# Side-chain swaps in a minibinder for a Streptomyces type 1 glutamine amidotransferase

The target, a Streptomyces type 1 glutamine amidotransferase or possibly one domain of it: MRVAFLVAPEGVEESELTGAWKAVTEAGGEAVLVSTWPGEVLSFRHLDKGERFVVDQVVGEVSAGMFDALVLPGGVANPDHLRTDEEAVDLVKDFVDQGRPVAAICHAPWLLIEAGAVRGRTLTSYPSLATDIRNAGGTWVDEPVRVDSSGPTTLITSRTPHDLPAFTEALVGVFTTAAAAGR

The starting binder, 69 residues long: MSEREEVIRLIPQFERFLSRLRRKLAAAQAAARRNNTPEIRLKIAMIRRRMARARRAIAELKRWLRENQ

Co-folded model of the target and the binder:
């Protein structure tokens, strides 16, 4: 399975990127780092600068059909930047509309809101997004992970880095099934 | 990947990115000729700033290769 990780040039929560990345690669998948700018992504650990990660492809160079699934790691500055980038939002929308599963953690569901993907869906997120999700027509729940299959694609959502074990277990199961179905 | 191998990889990545920005700029300029709104003027300005940054990045990477032969 080939999995896109969509990340801004800075501000992604390091453990949410690396935890999901490790889970995908340990399951035998290929992880691809997609960003809005070439070069490197600077991750954060809470308020501190984390490691840098090499960008594999720029968002304008890829399409959803090149991948089996999408991971949206969180942080605050990361999804705050991505939700204002037209190409990033369009890519998320394309994954959803084409029925390719999307996993989003922490503040990353801001991108699902921008893409118009939350209406009628049940999601979790970083708790501060609960009002945003409800205003967008979704239902917010306080769960370690929520798998929602009520729309065009399966959405997997989680709240914080503490939920990474549940998040990664769920996304590997869903992504593996989706990749097998497309073969 | 060595630093040299990464720089060699990055130059064509930035060049493709700049080429894509040129096409976006041309499309935005064409739209502005039809209807020159504040929104399209802002879009053009943002594309130009990103192009300038990309040109500087390419120049710096190429300079690094010359200096590290």

The target site consists mostly of loops, with Trp37, Pro38 and Val58 forming a nonpolar patch among the acidic Glu40, Glu61, Asp85, Glu86 and Glu87. The binder's first helix presents the interface positions from 6 to 24, and its second those from 43 to 53. All structures and binding effects described here are computed rather than measured.

1. What leucine 10 to valine, arginine 20 to tyrosine and arginine 50 to threonine produce is essentially unaltered predicted binding. Tyr20 replaces a salt bridge to target Glu87 with a hydrogen bond, while Thr50 gives up bonds to target Thr36 and Asp85. Val10 settles against target Gly39, and the binder's Arg9 and Gln13 gain hydrogen bonds to the target backbone, perhaps compensating. The starting binder remains the parent sequence.

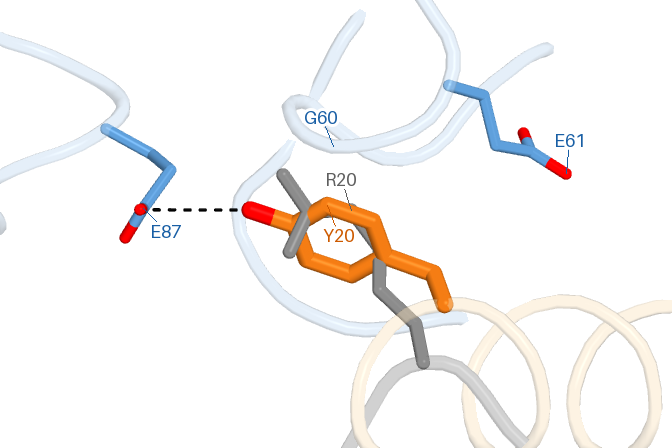
Arginine 20 to tyrosine, with the old side chain gray, the new one orange, and target Gly60, Glu61 and Glu87 blue. Each close-up shows one of several predicted models, with close polar atoms joined by dashes; the description keeps to bonds found in a majority of the models.

2. According to the prediction, the mutant with arginine 9 to histidine and arginine 20 to methionine binds worse than the parent sequence. His9 loses the hydrogen bond to the backbone of target Val55. Met20 still lies against target Gly60 but bonds to neither its backbone nor Glu87. Either loss could be responsible.

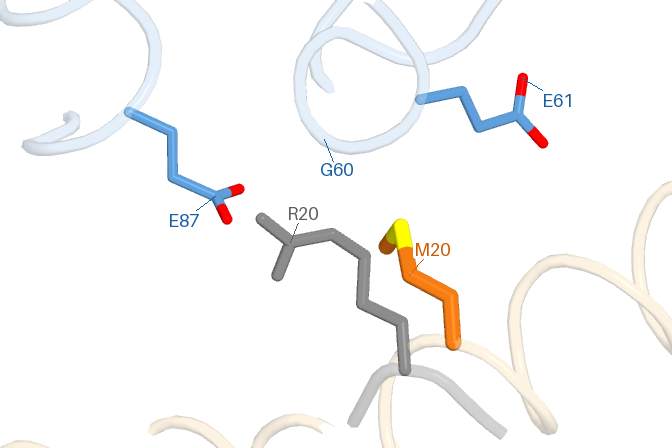
Arginine 20 to methionine, beside target Gly60, Glu61 and Glu87.

3. The mutant combining phenylalanine 17 to lysine, arginine 20 to serine and arginine 53 to histidine is a far weaker binder in the model. It cannot be placed reliably, so its contacts are unknown. In the parent sequence Phe17 covers target Trp37, Pro38 and Val58, where burying a charge is probably costly, though the other swaps may contribute.

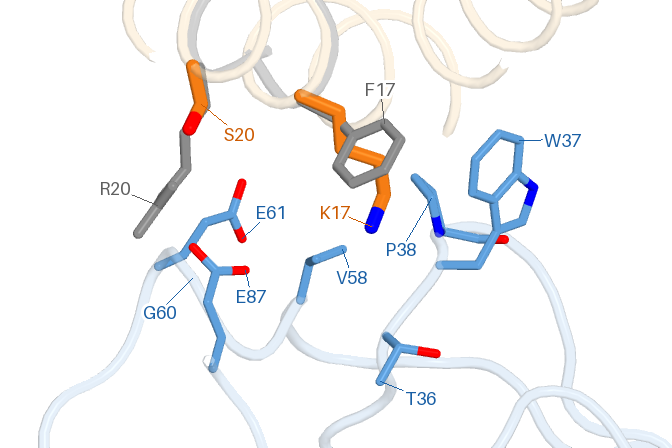
Phenylalanine 17 to lysine and arginine 20 to serine, overlaid on the parent's pose near target Trp37, Pro38, Val58, Gly60 and Glu87.

4. The computed affinity of the arginine 16 to methionine mutant comes out behind that of the parent sequence. Arg16 forms a salt bridge with target Glu61, which the neutral methionine only grazes, suggesting that a long side chain alone is not enough.

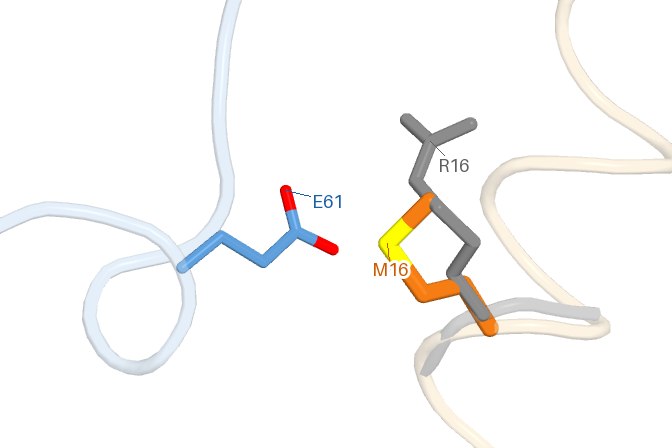
Arginine 16 to methionine, beside target Glu61.

5. Arginine 16 to phenylalanine produces weaker predicted binding. The ring rests against target Glu61, but apparently cannot make up for the lost pairing of charges. The binder's Arg50 also slips off target Trp37.

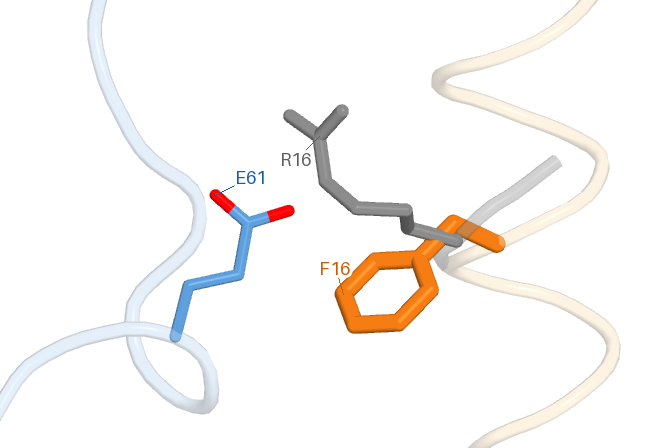
Arginine 16 to phenylalanine, beside target Glu61.

6. According to the prediction, the lysine 24 to leucine mutant binds far worse than the parent sequence. Leucine cannot form Lys24's salt bridge with target Glu87, and no dependable bound arrangement emerges. Since the swap stands alone, this lysine appears to be an anchor.

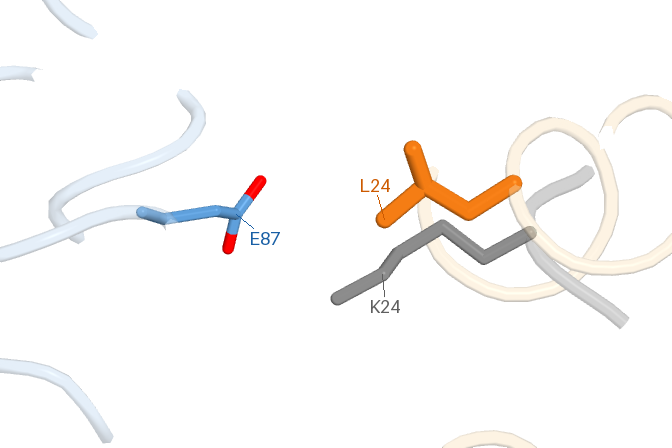
Lysine 24 to leucine, with target Glu87.

7. With arginine 20 to valine and arginine 50 to glutamate, the mutant is expected to be a weaker binder. The short Val20 scarcely reaches target Gly60 and Glu87. Glu50 only brushes target Trp37, loses the Thr36 hydrogen bond and reverses the charge that paired with Asp85. Both helices thus surrender contacts.

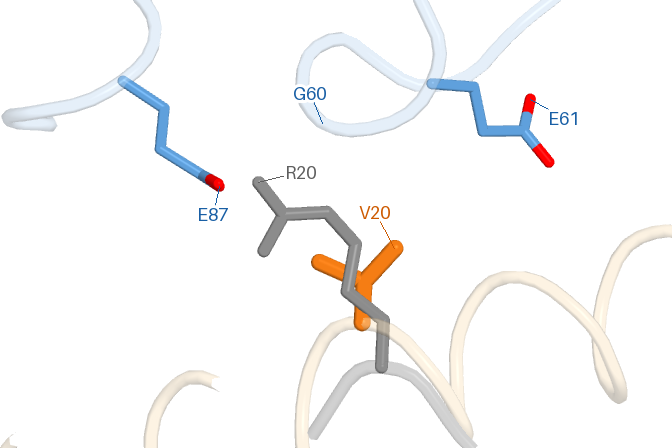
Arginine 20 to valine, beside target Gly60, Glu61 and Glu87.

8. Set against the parent sequence, the modelled affinity of the arginine 16 to lysine mutant comes out about even, and the swap is not kept. Lys16 lies against target Glu61 without a defined salt bridge, and the binder's Arg50 leaves target Trp37. Compared with methionine and phenylalanine, lysine suggests that a positive charge near Glu61 suffices.

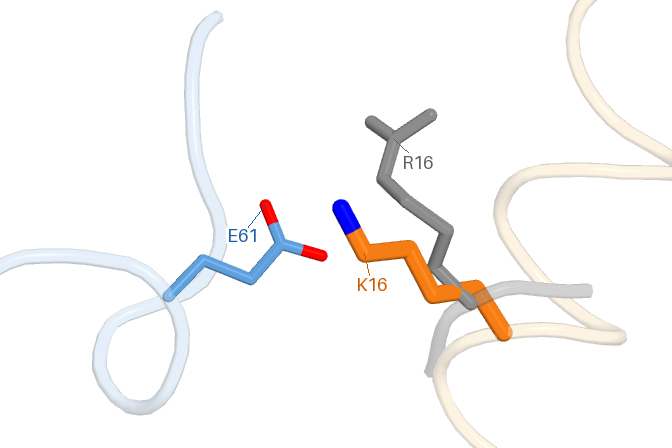
Arginine 16 to lysine, beside target Glu61.

9. What glutamate 6 to lysine and arginine 50 to lysine produce is tighter predicted binding, and this mutant becomes the parent sequence. Lys6 has no lasting contact but removes a negative charge from beside target Glu40. Lys50 stays on target Trp37 while losing the bonds to Thr36 and Asp85, and the binder's Leu10 gains contact with target Pro38. Relief of repulsion is a plausible cause, although neither swap is tested alone.

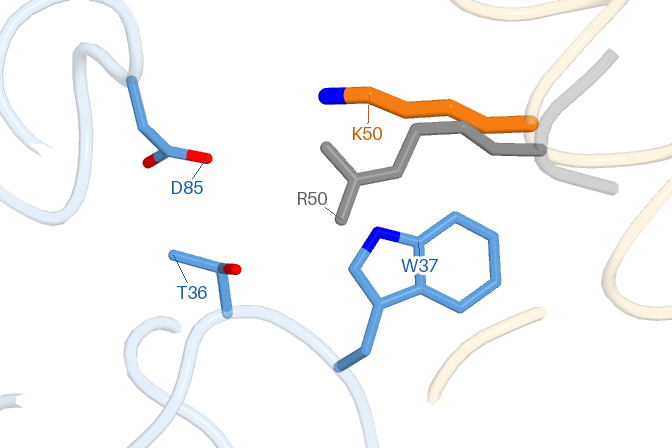
Arginine 50 to lysine, beside target Thr36, Trp37 and Asp85.

10. The mutant with leucine 10 to lysine and lysine 24 to leucine is predicted to bind far worse than the new parent sequence. The binder's Lys10 and Lys6 both pair with target Glu40, and its Gln13 gains hydrogen bonds to the target backbone. Leu24, however, loses hold of target Glu87, which probably outweighs these gains, given that swap's effect alone.

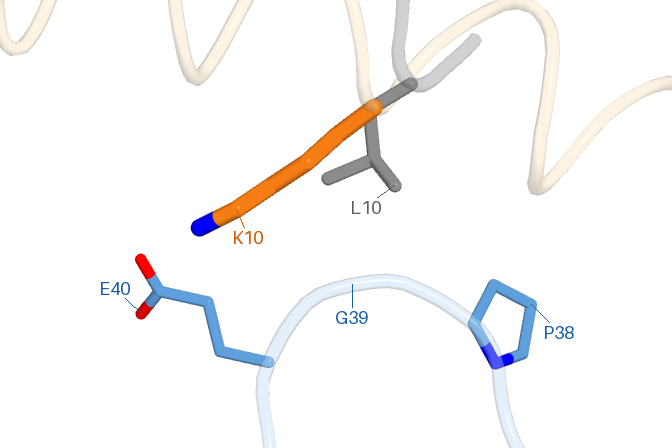
Leucine 10 to lysine, beside target Pro38, Gly39 and Glu40.

11. Phenylalanine 14 to leucine, lysine 24 to glutamate and lysine 43 to alanine make a far weaker binder in the model. Leu14 still covers target Trp37 and Pro38, but Glu24 faces the like charge of target Glu87, and Ala43 abandons the salt bridge to target Glu86. The bridge from binder Arg16 to target Glu61 also disappears, so poorer charge matching is a likely explanation.

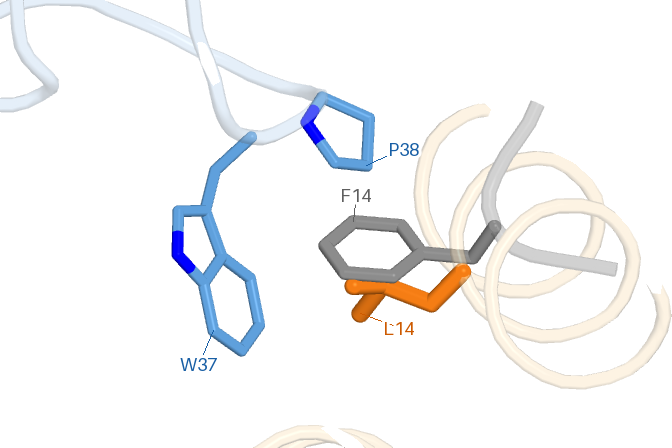
Phenylalanine 14 to leucine, beside target Trp37 and Pro38.

12. With arginine 20 to valine, lysine 50 to tyrosine and arginine 53 to tyrosine, computed affinity comes out far behind. Val20 touches target Gly60 but lacks arginine's hydrogen bond there and its salt bridge to Glu87. Both tyrosines keep contact with target Trp37 while the binder's Phe14 loses it, so the added rings may disturb the existing fit.

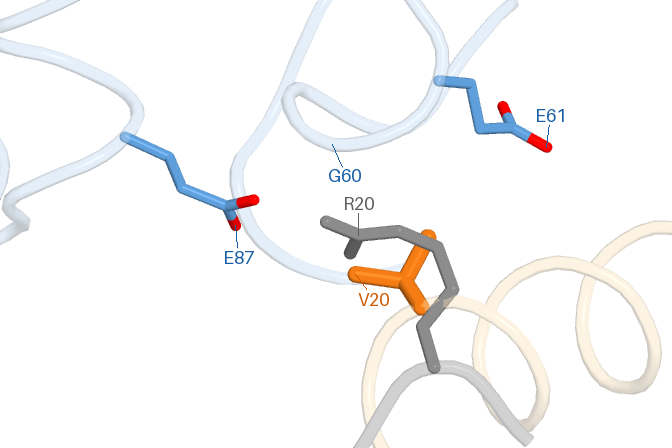
Arginine 20 to valine, with target Gly60, Glu61 and Glu87.

13. Lysine 24 to isoleucine, lysine 43 to leucine and arginine 53 to asparagine produce much weaker predicted binding. The mutant's position on the target is uncertain. The swaps remove the charged partners of target Glu87 and Glu86 and shorten a side chain that lay on Trp37. Losing Lys24 could by itself explain the decline.

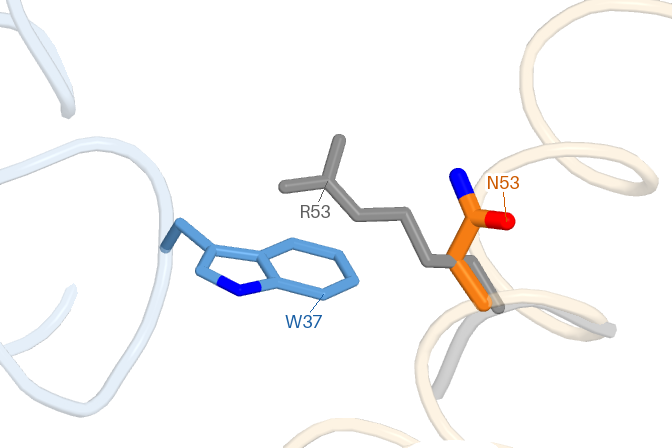
Arginine 53 to asparagine, with target Trp37.

14. According to the prediction, the mutant with leucine 10 to isoleucine, phenylalanine 14 to valine and phenylalanine 17 to leucine binds far worse than the parent sequence. Each loses a target contact: Ile10 with Pro38, Val14 with Trp37 and Leu17 with Val58. The binder's Lys50 also leaves Trp37. All three replacements are hydrophobic, suggesting that the patch needs the breadth and shape that rings supply.

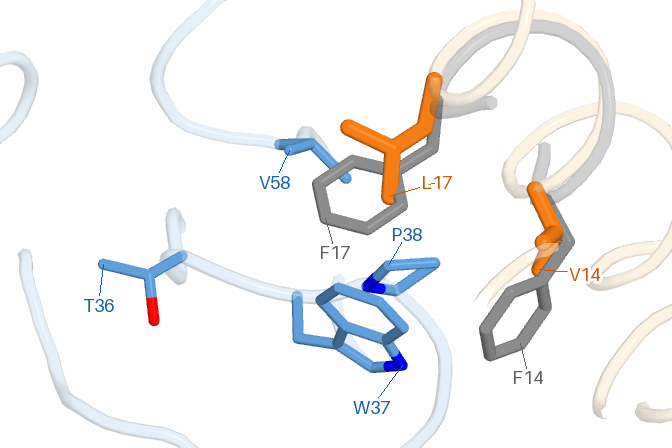
Phenylalanine 17 to leucine and phenylalanine 14 to valine, beside target Thr36, Trp37, Pro38 and Val58.

15. The mutant carrying arginine 20 to phenylalanine, leucine 42 to alanine and methionine 46 to aspartate is a stronger predicted binder and becomes the parent sequence. Phe20 trades arginine's polar bonds for a ring laid against target Gly60 and Glu87. The binder's Lys6 now pairs with target Glu40, and its Gln13 engages target Pro38 and Gly39. Positions 42 and 46, in the second helix, have no persistent target contact before or after, so contacts cannot explain any share they have in the gain.

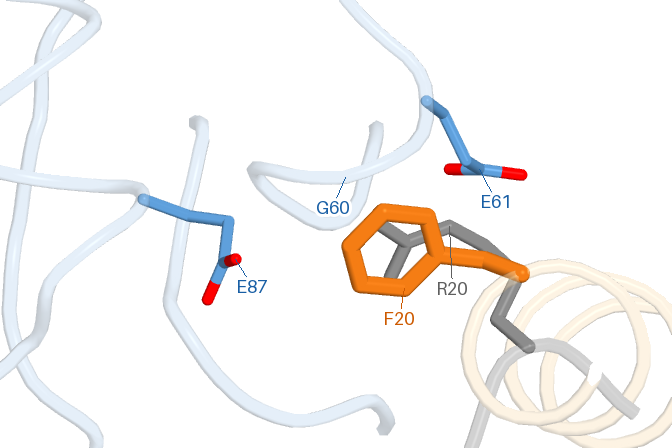
Arginine 20 to phenylalanine, beside target Gly60, Glu61 and Glu87.

16. The modelled affinity of the leucine 10 to alanine mutant comes out ahead of the parent sequence, and the swap is kept. Ala10 gives up leucine's contact with target Gly39, while the binder's Lys6 and Arg9 settle against target Glu40 and Val54, respectively. A smaller side chain may let these neighbours fit more closely.

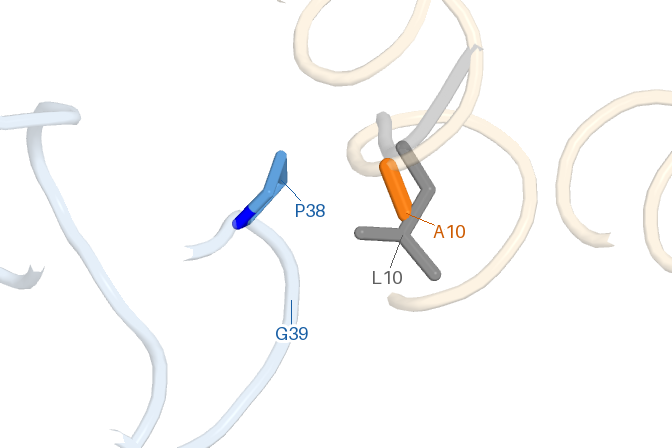
Leucine 10 to alanine, beside target Pro38, Gly39 and Glu40.

17. What lysine 6 to serine, phenylalanine 14 to valine and alanine 54 to phenylalanine produce is far weaker predicted binding. No trustworthy complex emerges, leaving only the old contacts as a guide. Serine cannot form a salt bridge with target Glu40, valine offers less surface to target Trp37 and Pro38, and Phe54 may crowd that tryptophan, which alanine only skimmed.

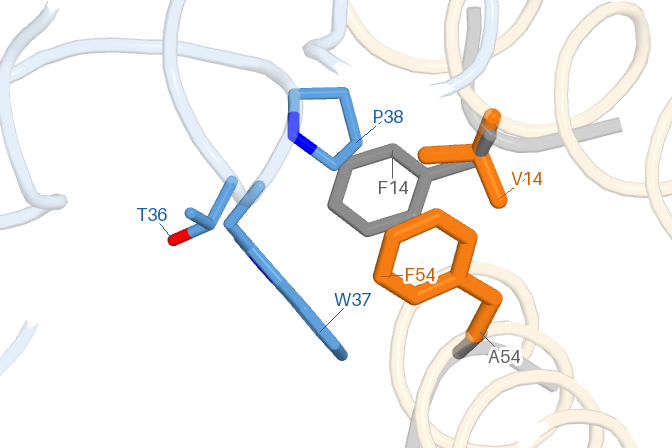
Phenylalanine 14 to valine and alanine 54 to phenylalanine, with target Thr36, Trp37 and Pro38.

The best design overall is mutant 16, which carries Lys6, Ala10, Phe20, Ala42, Asp46 and Lys50. Its interface is modelled with confidence, and it is predicted to bind far better than the starting binder.

Its sequence: MSEREKVIRAIPQFERFLSFLRRKLAAAQAAARRNNTPEIRAKIADIRRKMARARRAIAELKRWLRENQ

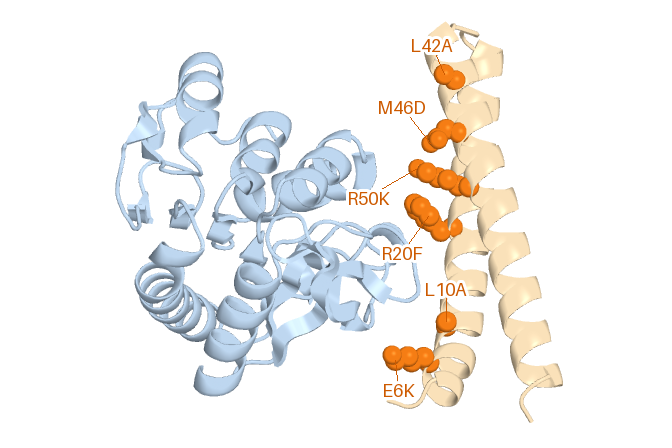
The final complex, with the target pale blue, the binder pale orange and side chains that differ from the start as orange spheres.

The predictions favor an aromatic centre surrounded by positive charge. The binder's Phe14 and Phe17 cover target Trp37 and Pro38, with the long side chains of Lys50 and Arg53 also lying on the tryptophan. Basic residues at binder positions 6, 9, 16, 24 and 43 meet target Glu40, Asp56, Glu61, Glu87 and Glu86, respectively, and single swaps give the clearest support for Lys24 and for arginine or lysine at 16. The binder's Arg9 and Gln13 supply hydrogen bonds to the target backbone. Alanine is favored over leucine at 10, and position 20 accepts an aromatic ring, though that is seen only alongside other swaps.

The predictions argue against removing the charge at 16 or 24. With less certainty, because the swaps come in groups, they also disfavor an acid at 6, nonaromatic residues at 14 and 17, and short side chains at 20.